Mutating an antibody Fv against the ribosomal protein bS6

The target is the small ribosomal subunit protein bS6 from Tremblaya princeps, possibly just one domain of it. The binder is an antibody Fv, a heavy and a light variable domain, marked here by the prefixes H: and L:. No binding was measured: every structure and every outcome below was computed by a structure prediction model. Residues are numbered sequentially along each chain, not by an antibody scheme.

Target sequence: MTYYDIAYIVDPRSQDPASLESDITRHVTACGGVVHGLENWGVTVLAYPVNGATRAVRCQAGIECHSRALSSIRRTLAHSALRHLVMKRRRNITDALLLALRAGAEGNSPRRRK

Starting design: VH: EVQLQESGPSLVKPSQTLSLTCSVTGDSITLHRSSWIRKFPGNKLEYMGYIYTRGDTYYHPSLKSRISITRDTSKNQYYLQLNSVTTEDTATYYCASRQLSVWGAGTTVTVSS VL: DIVLTQSPATLSVTPGDSVSLSCRASQSIDRYLHWYQQKSHESPRLLIKYANKLESGIPSRFSGSGSGTDFTLSINSVETEDFGMYFCQQNYDNLYTFGGGTKLEIK

This is the structural model for those sequences.
Amino acid sequence: MTYYDIAYIVDPRSQDPASLESDITRHVTACGGVVHGLENWGVTVLAYPVNGATRAVRCQAGIECHSRALSSIRRTLAHSALRHLVMKRRRNITDALLLALRAGAEGNSPRRRK
Amino acid sequence: EVQLQESGPSLVKPSQTLSLTCSVTGDSITLHRSSWIRKFPGNKLEYMGYIYTRGDTYYHPSLKSRISITRDTSKNQYYLQLNSVTTEDTATYYCASRQLSVWGAGTTVTVSS
Amino acid sequence: DIVLTQSPATLSVTPGDSVSLSCRASQSIDRYLHWYQQKSHESPRLLIKYANKLESGIPSRFSGSGSGTDFTLSINSVETEDFGMYFCQQNYDNLYTFGGGTKLEIK
């Protein structure tokens, strides 16, 4: 089992973020993994248009799963999200510490990449 | 299944601080924006602000100098504090979550001497 | 501020009538427009999100249309439980605003 953070953005005019969260949960739990958190940050203005969208819902998933489940999740997000980024976490770093570092970098800086 | 319930005083004197609590069940307040909205006499709705999933806040510009939205994740509660109230703050106050798809029942607050 | 103007202020109809409620935005808000119902002594209930997406559990007689500045909520064959207030709301920017409402009442 490997720890992953997945940041993704969804065009809410065409895709329901709740449906994607359900899909992620299904893939993770089917392989005996753990969903540590599924966050919905709401609609935000994008720094630049993505596929004609100027706004998107920002989402974050913290998961622990096998690479097989991750591959299914990547396919789902490639199809349904505007963008996604998968980050492998070091297993020596606690989830709380990693989340605190990411929150400090993202939540306090409007110039941070989303 | 997600439920929100406001609690707090129904009467507040002018110049005092209005403090309300939103208690949330069936969902973690860390997963979605947690909002406060109020409805004035005459059916005018005003969005007051929110606290983000990660703790940052956004406030209505007209309220920014006297509003505070905070939370206690261990109790799954979030709070509204509105300082220096006047009779213009008399309204029904709602908490809402999940992009305003789930609302509390609302609590009516009268500001009167 | 993005101002949402709803019309008419009051709409009197007989059950079975089909009706349309208007919401006009002071600037383009794309499809970032949502519709709520509020009956007496109840909290607002989300009906339509992003102009035309029916919320789960809302009867299919409700529908929405529009983009940009002009939006319409349609109720096909009004039922007695539909009487009450209707509000539009935008989340195009962080300063969410609501329309002034349309009261749907029995004739």

In the starting model, the two chains divided the surface between them. The heavy chain sat along a target strand from Glu39 to Trp41. H:Leu31 and H:His32 lay against Glu39 and Asn40, H:Arg33 hydrogen-bonded to the backbone of Trp41, H:Tyr52 covered Trp41, and H:Gln99 hydrogen-bonded to Asn40. The light chain held the loop around target Arg13, where L:Asp30 formed a salt bridge and L:Arg31, L:Tyr32 and L:Lys53 crowded in. L:Tyr50 rested on Pro12, and L:Tyr92 reached Arg55 on a neighboring strand.

The first trial combined H:leucine 31 to arginine with L:asparagine 91 to glutamate. The pair was evaluated for its effect on binding to the target, and the predicted call was favorable, so it became the best design so far. Leucine had only rested on Glu39. Arginine formed a salt bridge with target Glu21 and lay against Leu38, while the backbone bond to Asn40 stayed. L:Glu91 settled on Val43. The binder also shifted its pose, so the gain can't be pinned on one residue, but opposite charges meeting at Glu21 probably helped.

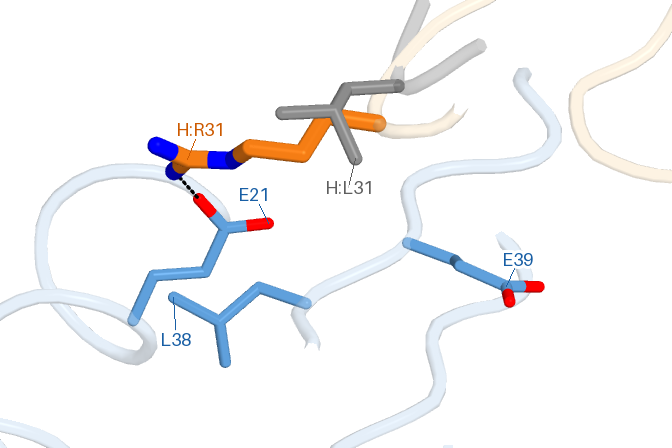
H:leucine 31 to arginine near target Glu21, Leu38 and Glu39, with the old side chain in gray, the new one in orange and the target's residues in blue. Dashes in these pictures mark polar contacts in a single prediction; the text goes by what most predictions agree on, which may be fewer bonds.

The second trial brought H:arginine 54 to glutamine, L:tyrosine 32 to glycine and L:tyrosine 50 to alanine. Placed in the best design so far, they shifted predicted binding far in the unfavorable direction, and were dropped. H:Arg54 had been paired with target Glu39 by a salt bridge, with Trp41 and Gln60 also in reach. The two tyrosines had covered Arg13, Pro12 and Arg55. The model gave no trustworthy placement for the replacements, so their contacts can't be read. Losing one charge and two aromatic rings at once is a likely reason.

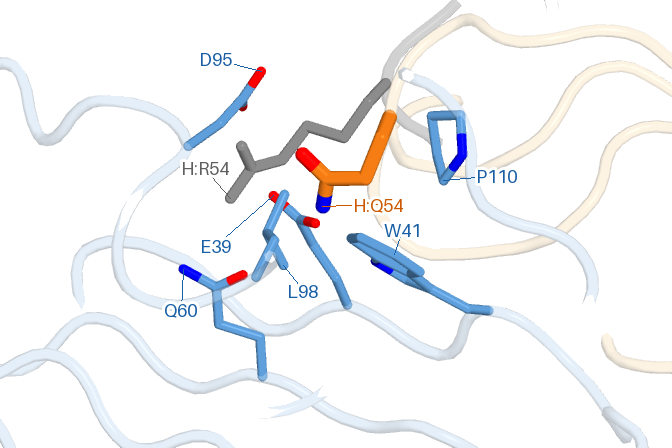
H:arginine 54 to glutamine near target Glu39, Trp41 and Gln60, with the variant laid onto the earlier design's pose.

Next came H:threonine 30 to leucine, H:arginine 54 to histidine and H:tyrosine 58 to glutamate. Per the model, binding moved far downward relative to the best design so far, which stayed in place. H:His54 still touched Trp41 and reached Leu98, but the salt bridge with Glu39 was gone. H:Leu30 found no lasting partner, and H:Glu58 only grazed Arg111. The pose shifted too, and L:Arg31 lost its bond to the backbone of Arg13. The missing charge pair at Glu39 may be part of the cause.

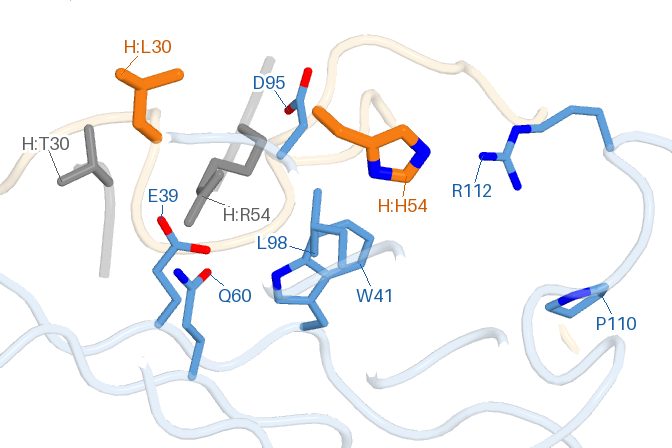
H:arginine 54 to histidine and H:threonine 30 to leucine near target Glu39, Trp41 and Leu98.

The fourth trial held H:histidine 32 to tyrosine, H:tyrosine 52 to glutamine and H:glutamine 99 to glutamate. Under these mutations the binder's predicted affinity moved upward, and all three were carried forward. H:Tyr32 kept the histidine's place against Asn40. H:Gln52 gained a hydrogen bond to the backbone of Trp41, where the tyrosine had made only slight contact. H:Glu99, however, gave up the glutamine's bond to Asn40, and L:Lys49 lost a salt bridge with Asp16. The polar side chain at 52 is a plausible contributor, though the three were never separated.

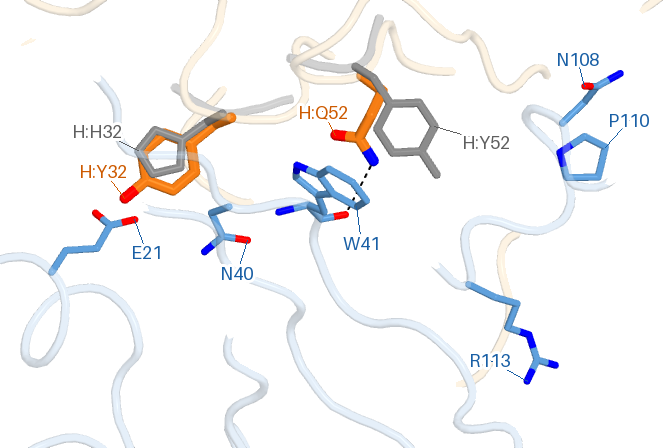
H:tyrosine 52 to glutamine and H:histidine 32 to tyrosine near target Asn40 and Trp41.

Then H:arginine 33 to methionine was combined with L:tyrosine 32 to phenylalanine and L:lysine 53 to tyrosine. In their presence, predicted binding appeared greatly diminished, and the best design so far was kept. H:Arg33 had bonded to the backbone of Trp41 and Val43; methionine, which can't form such bonds, held no steady contact. L:Tyr53 swapped Arg13 for Gln15 and Asp16. The whole pose moved, and H:Arg31 lost Glu21, Leu38 and Asn40. Losing the arginine at 33 may have loosened that side.

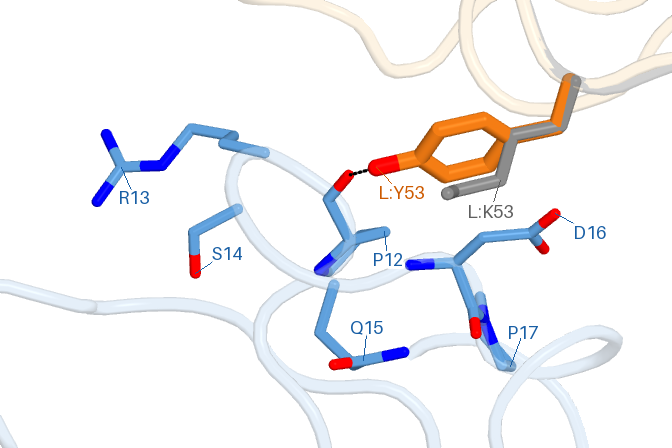
L:lysine 53 to tyrosine near target Arg13, Gln15 and Asp16, with the old binder laid onto the new pose.

The sixth trial changed three light-chain residues: L:tyrosine 50 to valine, L:glutamate 91 to valine and L:tyrosine 92 to leucine. Together they rendered the binder far less potent in the model's estimate, and none was kept. The originals had covered Pro12, Val43 and Arg55 in turn, with the backbone of L:Tyr92 also bonded to Arg55. The new side chains had no reliable placement. Smaller, purely greasy groups probably cover this partly charged surface less well.

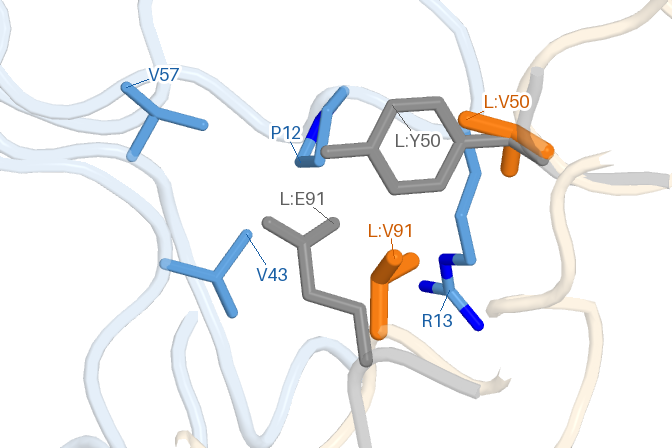
L:tyrosine 50 to valine and L:glutamate 91 to valine near target Pro12 and Val43, with the variant laid onto the earlier design's pose.

L:arginine 31 to asparagine and L:tyrosine 92 to glutamine were evaluated for their effect on binding to the target, and the predicted call was unfavorable. The best design so far stood. L:Arg31 had sat beside target Arg13, a like charge, while bonding to its backbone. Asparagine removed the clash of charges and still hydrogen-bonded to Arg13, yet that brought no net gain. L:Gln92 stayed against Arg55 but lost the backbone bond there. The loss of that bond and of the aromatic ring may explain the drop.

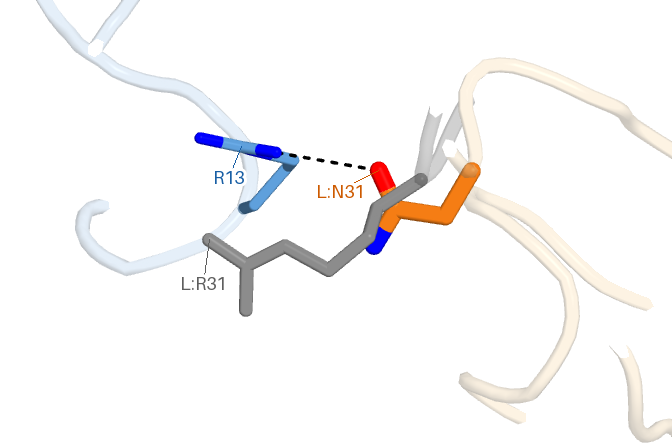
L:arginine 31 to asparagine beside target Arg13.

Another trial took H:threonine 30 to arginine, H:arginine 31 to valine and H:arginine 33 to threonine. Placed in the best design so far, they shifted predicted binding far in the unfavorable direction and were discarded. The model put the binder in a different pose. H:Val31 lay on Val35 and Leu38 but could not pair with Glu21, and H:Thr33 only brushed Leu38 and Glu39. H:Arg30 came no closer than a graze of His36 and Gly37. Removing two positive charges that had held this edge is the likeliest reason.

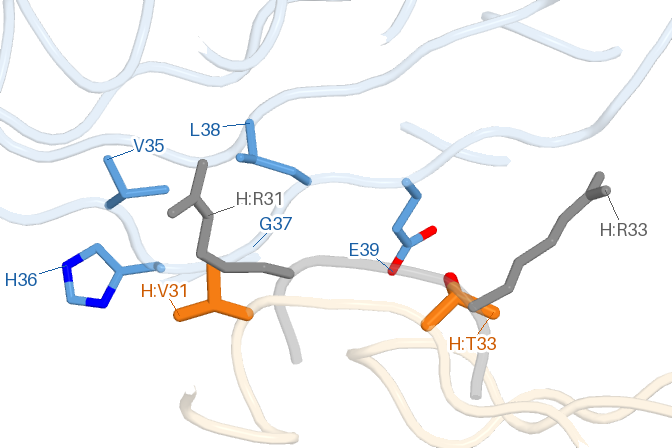
H:arginine 31 to valine and H:arginine 33 to threonine near target Val35, Leu38 and Glu39, with the old binder laid onto the new pose.

H:aspartate 56 to leucine, L:aspartate 30 to glutamate and L:tyrosine 32 to phenylalanine came next. Per the model, binding moved far downward, so the best design so far was unchanged. Yet L:Glu30 kept the salt bridge with Arg13, and L:Phe32 still covered Arg13, Val43 and Arg55. H:Leu56 merely skimmed Asn108. The visible losses were elsewhere: H:Arg33 and H:Gln52 each dropped a bond to the target's backbone. The contacts don't show why so much was lost.

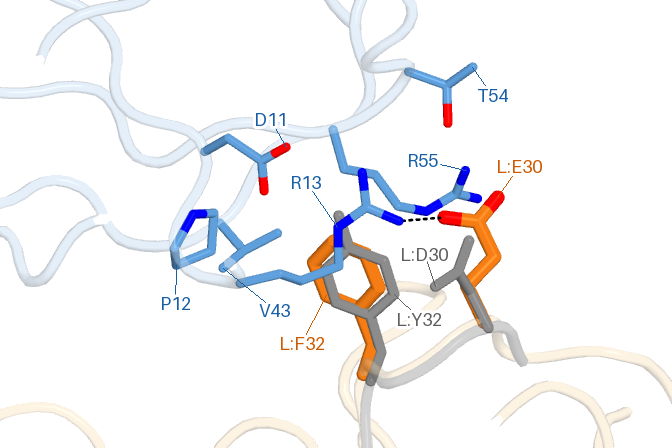
L:tyrosine 32 to phenylalanine and L:aspartate 30 to glutamate near target Arg13, Val43 and Arg55.

Three heavy-chain arginines changed together in the following trial: H:arginine 31 to histidine, H:arginine 33 to glutamine and H:arginine 54 to asparagine. Under these mutations the predicted affinity moved sharply downward, and the best design so far remained. The salt bridges with Glu21 and Glu39 both vanished, H:Gln33 held nothing steadily, and H:Asn54 drifted toward Glu106 and Gly107 as the pose shifted. H:Thr53 lost Glu39 as well. The acidic target residues had probably relied on those positive charges.

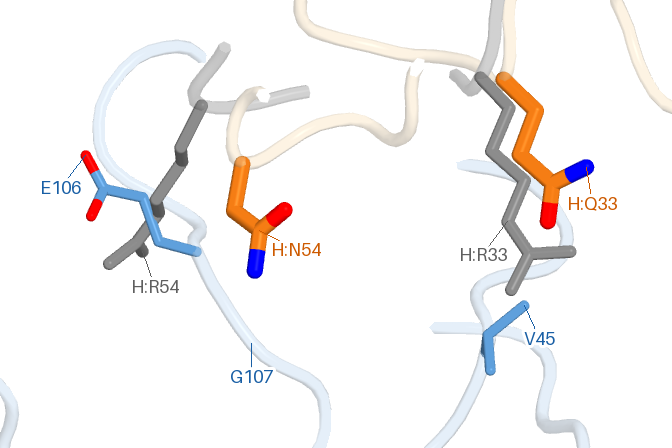
H:arginine 54 to asparagine and H:arginine 33 to glutamine near target Glu106 and Gly107, with the old binder laid onto the new pose.

H:serine 34 to arginine, H:serine 101 to aspartate and L:leucine 95 to proline followed. In their presence, predicted binding appeared enhanced, and the trio joined the best design so far. None of these positions touched the target before or after. Around them, H:Glu99 settled against Asn40 and Gly42, and L:Tyr50 reached Val43, but H:Arg33 lost its bonds to the backbone of Trp41 and Val43. With gains and losses side by side, the contacts don't account for the improvement.

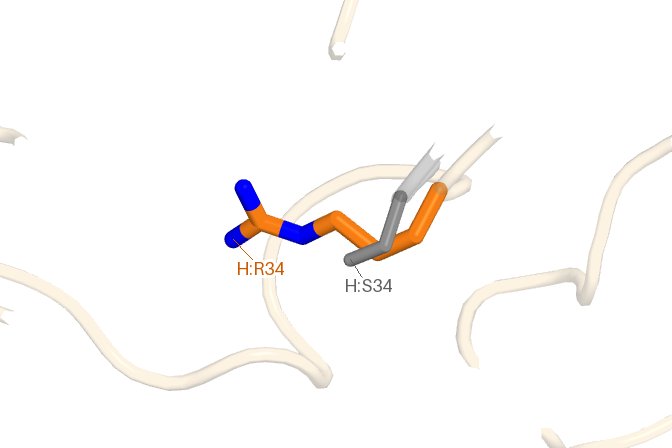
H:serine 34 to arginine, with no target residue close enough to be drawn.

The next pair was H:arginine 31 to phenylalanine and H:glutamate 99 to asparagine. It rendered the binder less potent by the model's reckoning, and was set aside. H:Phe31 kept the backbone bond to Asn40 but lost the salt bridge with Glu21 and the contact with Leu38. H:Tyr32 picked up a hydrogen bond to Glu21, evidently not enough to compensate. H:Asn99 lost its hold on Asn40 and Gly42. An uncharged ring in place of arginine probably suits Glu21 poorly.

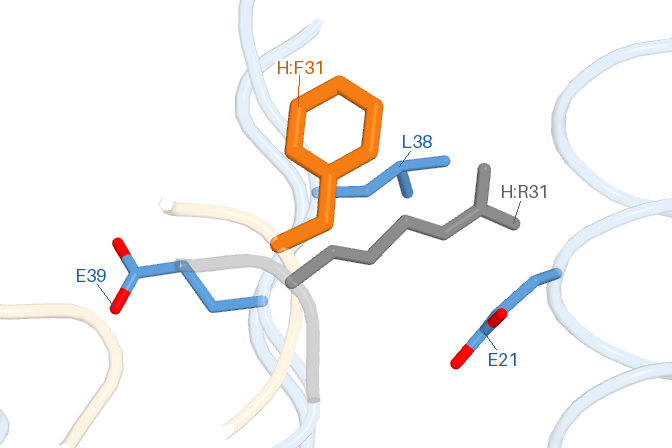
H:arginine 31 to phenylalanine near target Glu21, Leu38 and Glu39.

H:arginine 54 to serine, L:lysine 53 to phenylalanine and L:tyrosine 92 to phenylalanine were then evaluated for their effect on binding to the target, and the predicted call was strongly unfavorable. The best design so far held. H:Ser54 still met Trp41 but not Glu39. L:Phe53 stayed near Arg13 without the lysine's bond to the backbone of Pro12. L:Phe92 kept its ring and backbone bond at Arg55, losing only the side-chain hydrogen bond. Fewer polar and charged links is the likely common thread.

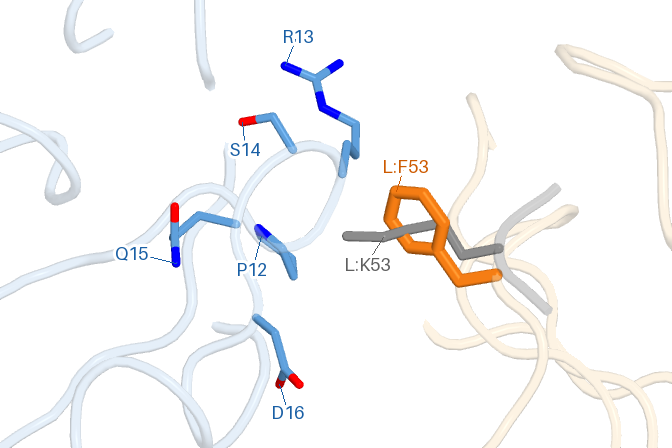
L:lysine 53 to phenylalanine near target Pro12, Arg13 and Ser14.

Another trial joined H:threonine 53 to serine, L:tyrosine 32 to glycine and L:tyrosine 92 to arginine. Placed in the best design so far, they shifted predicted binding far in the unfavorable direction, and were not kept. H:Thr53 had bonded to Glu39 and Trp41, and the two tyrosines had covered Arg13, Val43 and Arg55. No dependable placement emerged for the new residues. An arginine facing target Arg55 would likely meet repulsion, though its share of the loss is unknown.

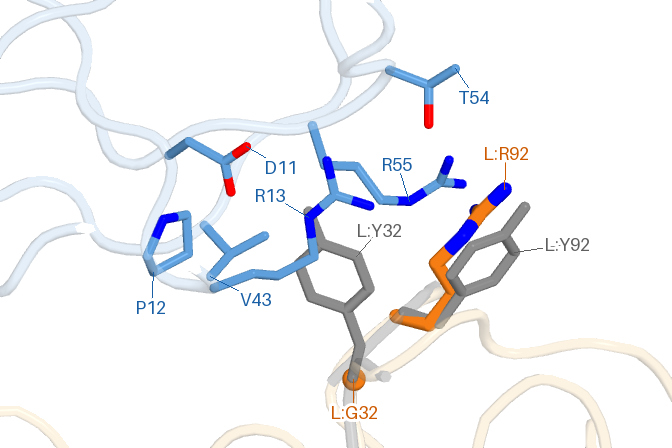
L:tyrosine 92 to arginine and L:tyrosine 32 to glycine near target Arg13, Val43 and Arg55, with the variant laid onto the earlier design's pose.

H:tyrosine 32 to leucine, L:tyrosine 32 to phenylalanine and L:tyrosine 50 to leucine made up the next trial. Per the model, binding moved downward, and the best design so far was left as it was. H:Leu32 still lay on Asn40, but H:Glu99 no longer did. L:Phe32 kept its broad packing and lost the hydrogen bond to the backbone of Arg55. L:Leu50 held Pro12 and let go of Val43. Losing tyrosine's mix of ring and polar group is a reasonable explanation.

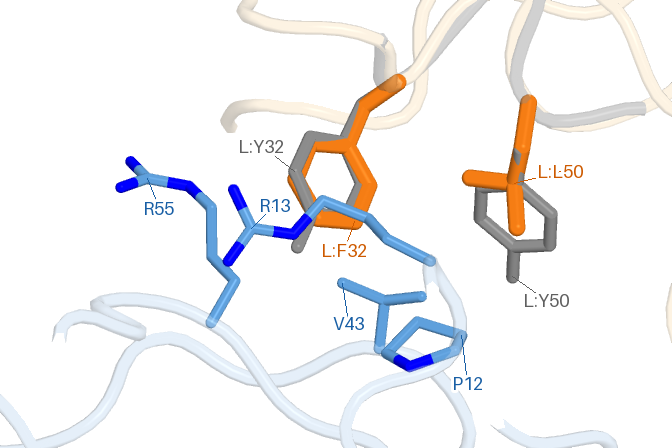
L:tyrosine 32 to phenylalanine and L:tyrosine 50 to leucine near target Pro12, Val43 and Arg55, with the old binder laid onto the new pose.

That leaves the design from the trial with H:Arg34, H:Asp101 and L:Pro95 as the overall best, predicted to bind far better than the start. It also carries H:Arg31, H:Tyr32, H:Gln52, H:Glu99 and L:Glu91.

Final design: VH: EVQLQESGPSLVKPSQTLSLTCSVTGDSITRYRRSWIRKFPGNKLEYMGYIQTRGDTYYHPSLKSRISITRDTSKNQYYLQLNSVTTEDTATYYCASRELDVWGAGTTVTVSS VL: DIVLTQSPATLSVTPGDSVSLSCRASQSIDRYLHWYQQKSHESPRLLIKYANKLESGIPSRFSGSGSGTDFTLSINSVETEDFGMYFCQQEYDNPYTFGGGTKLEIK

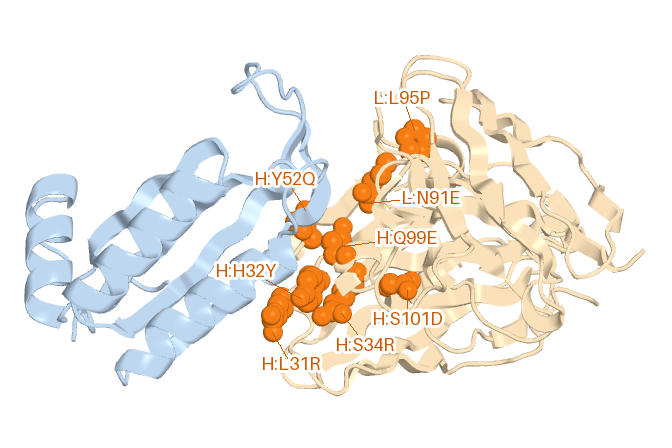
The whole final complex, with the target in pale blue, the binder in pale orange and the side chains that differ from the start as orange spheres.

What does this target want from a binder? On the heavy-chain side, the predictions favor positive charge facing acidic residues: arginine at H:31 for Glu21 and at H:54 for Glu39. Every replacement tried at either position came with a predicted loss. Arginine also looks best kept at H:33, even though its backbone bonds were absent from the final model. Tyrosine at H:32, glutamine at H:52, threonine at H:53 and glutamate at H:99 complete the grip on the strand from Glu39 to Gly42.

On the light-chain side, the predictions favor tyrosines at L:32, L:50 and L:92, lying over Pro12, Arg13, Val43 and Arg55. Phenylalanine kept much of the packing at L:32 and L:92, yet always appeared in losing combinations. Aspartate at L:30, arginine at L:31 and lysine at L:53 serve the Arg13 loop, and glutamate at L:91 sits on Val43.

The things to avoid are uncharged stand-ins for the heavy-chain arginines, and small or purely greasy stand-ins for the light-chain tyrosines. Since mutations always came in groups, these are leanings rather than verdicts on single residues. The gain from H:34, H:101 and L:95 is a reminder that positions away from the interface can matter to a prediction for reasons the contacts don't reveal.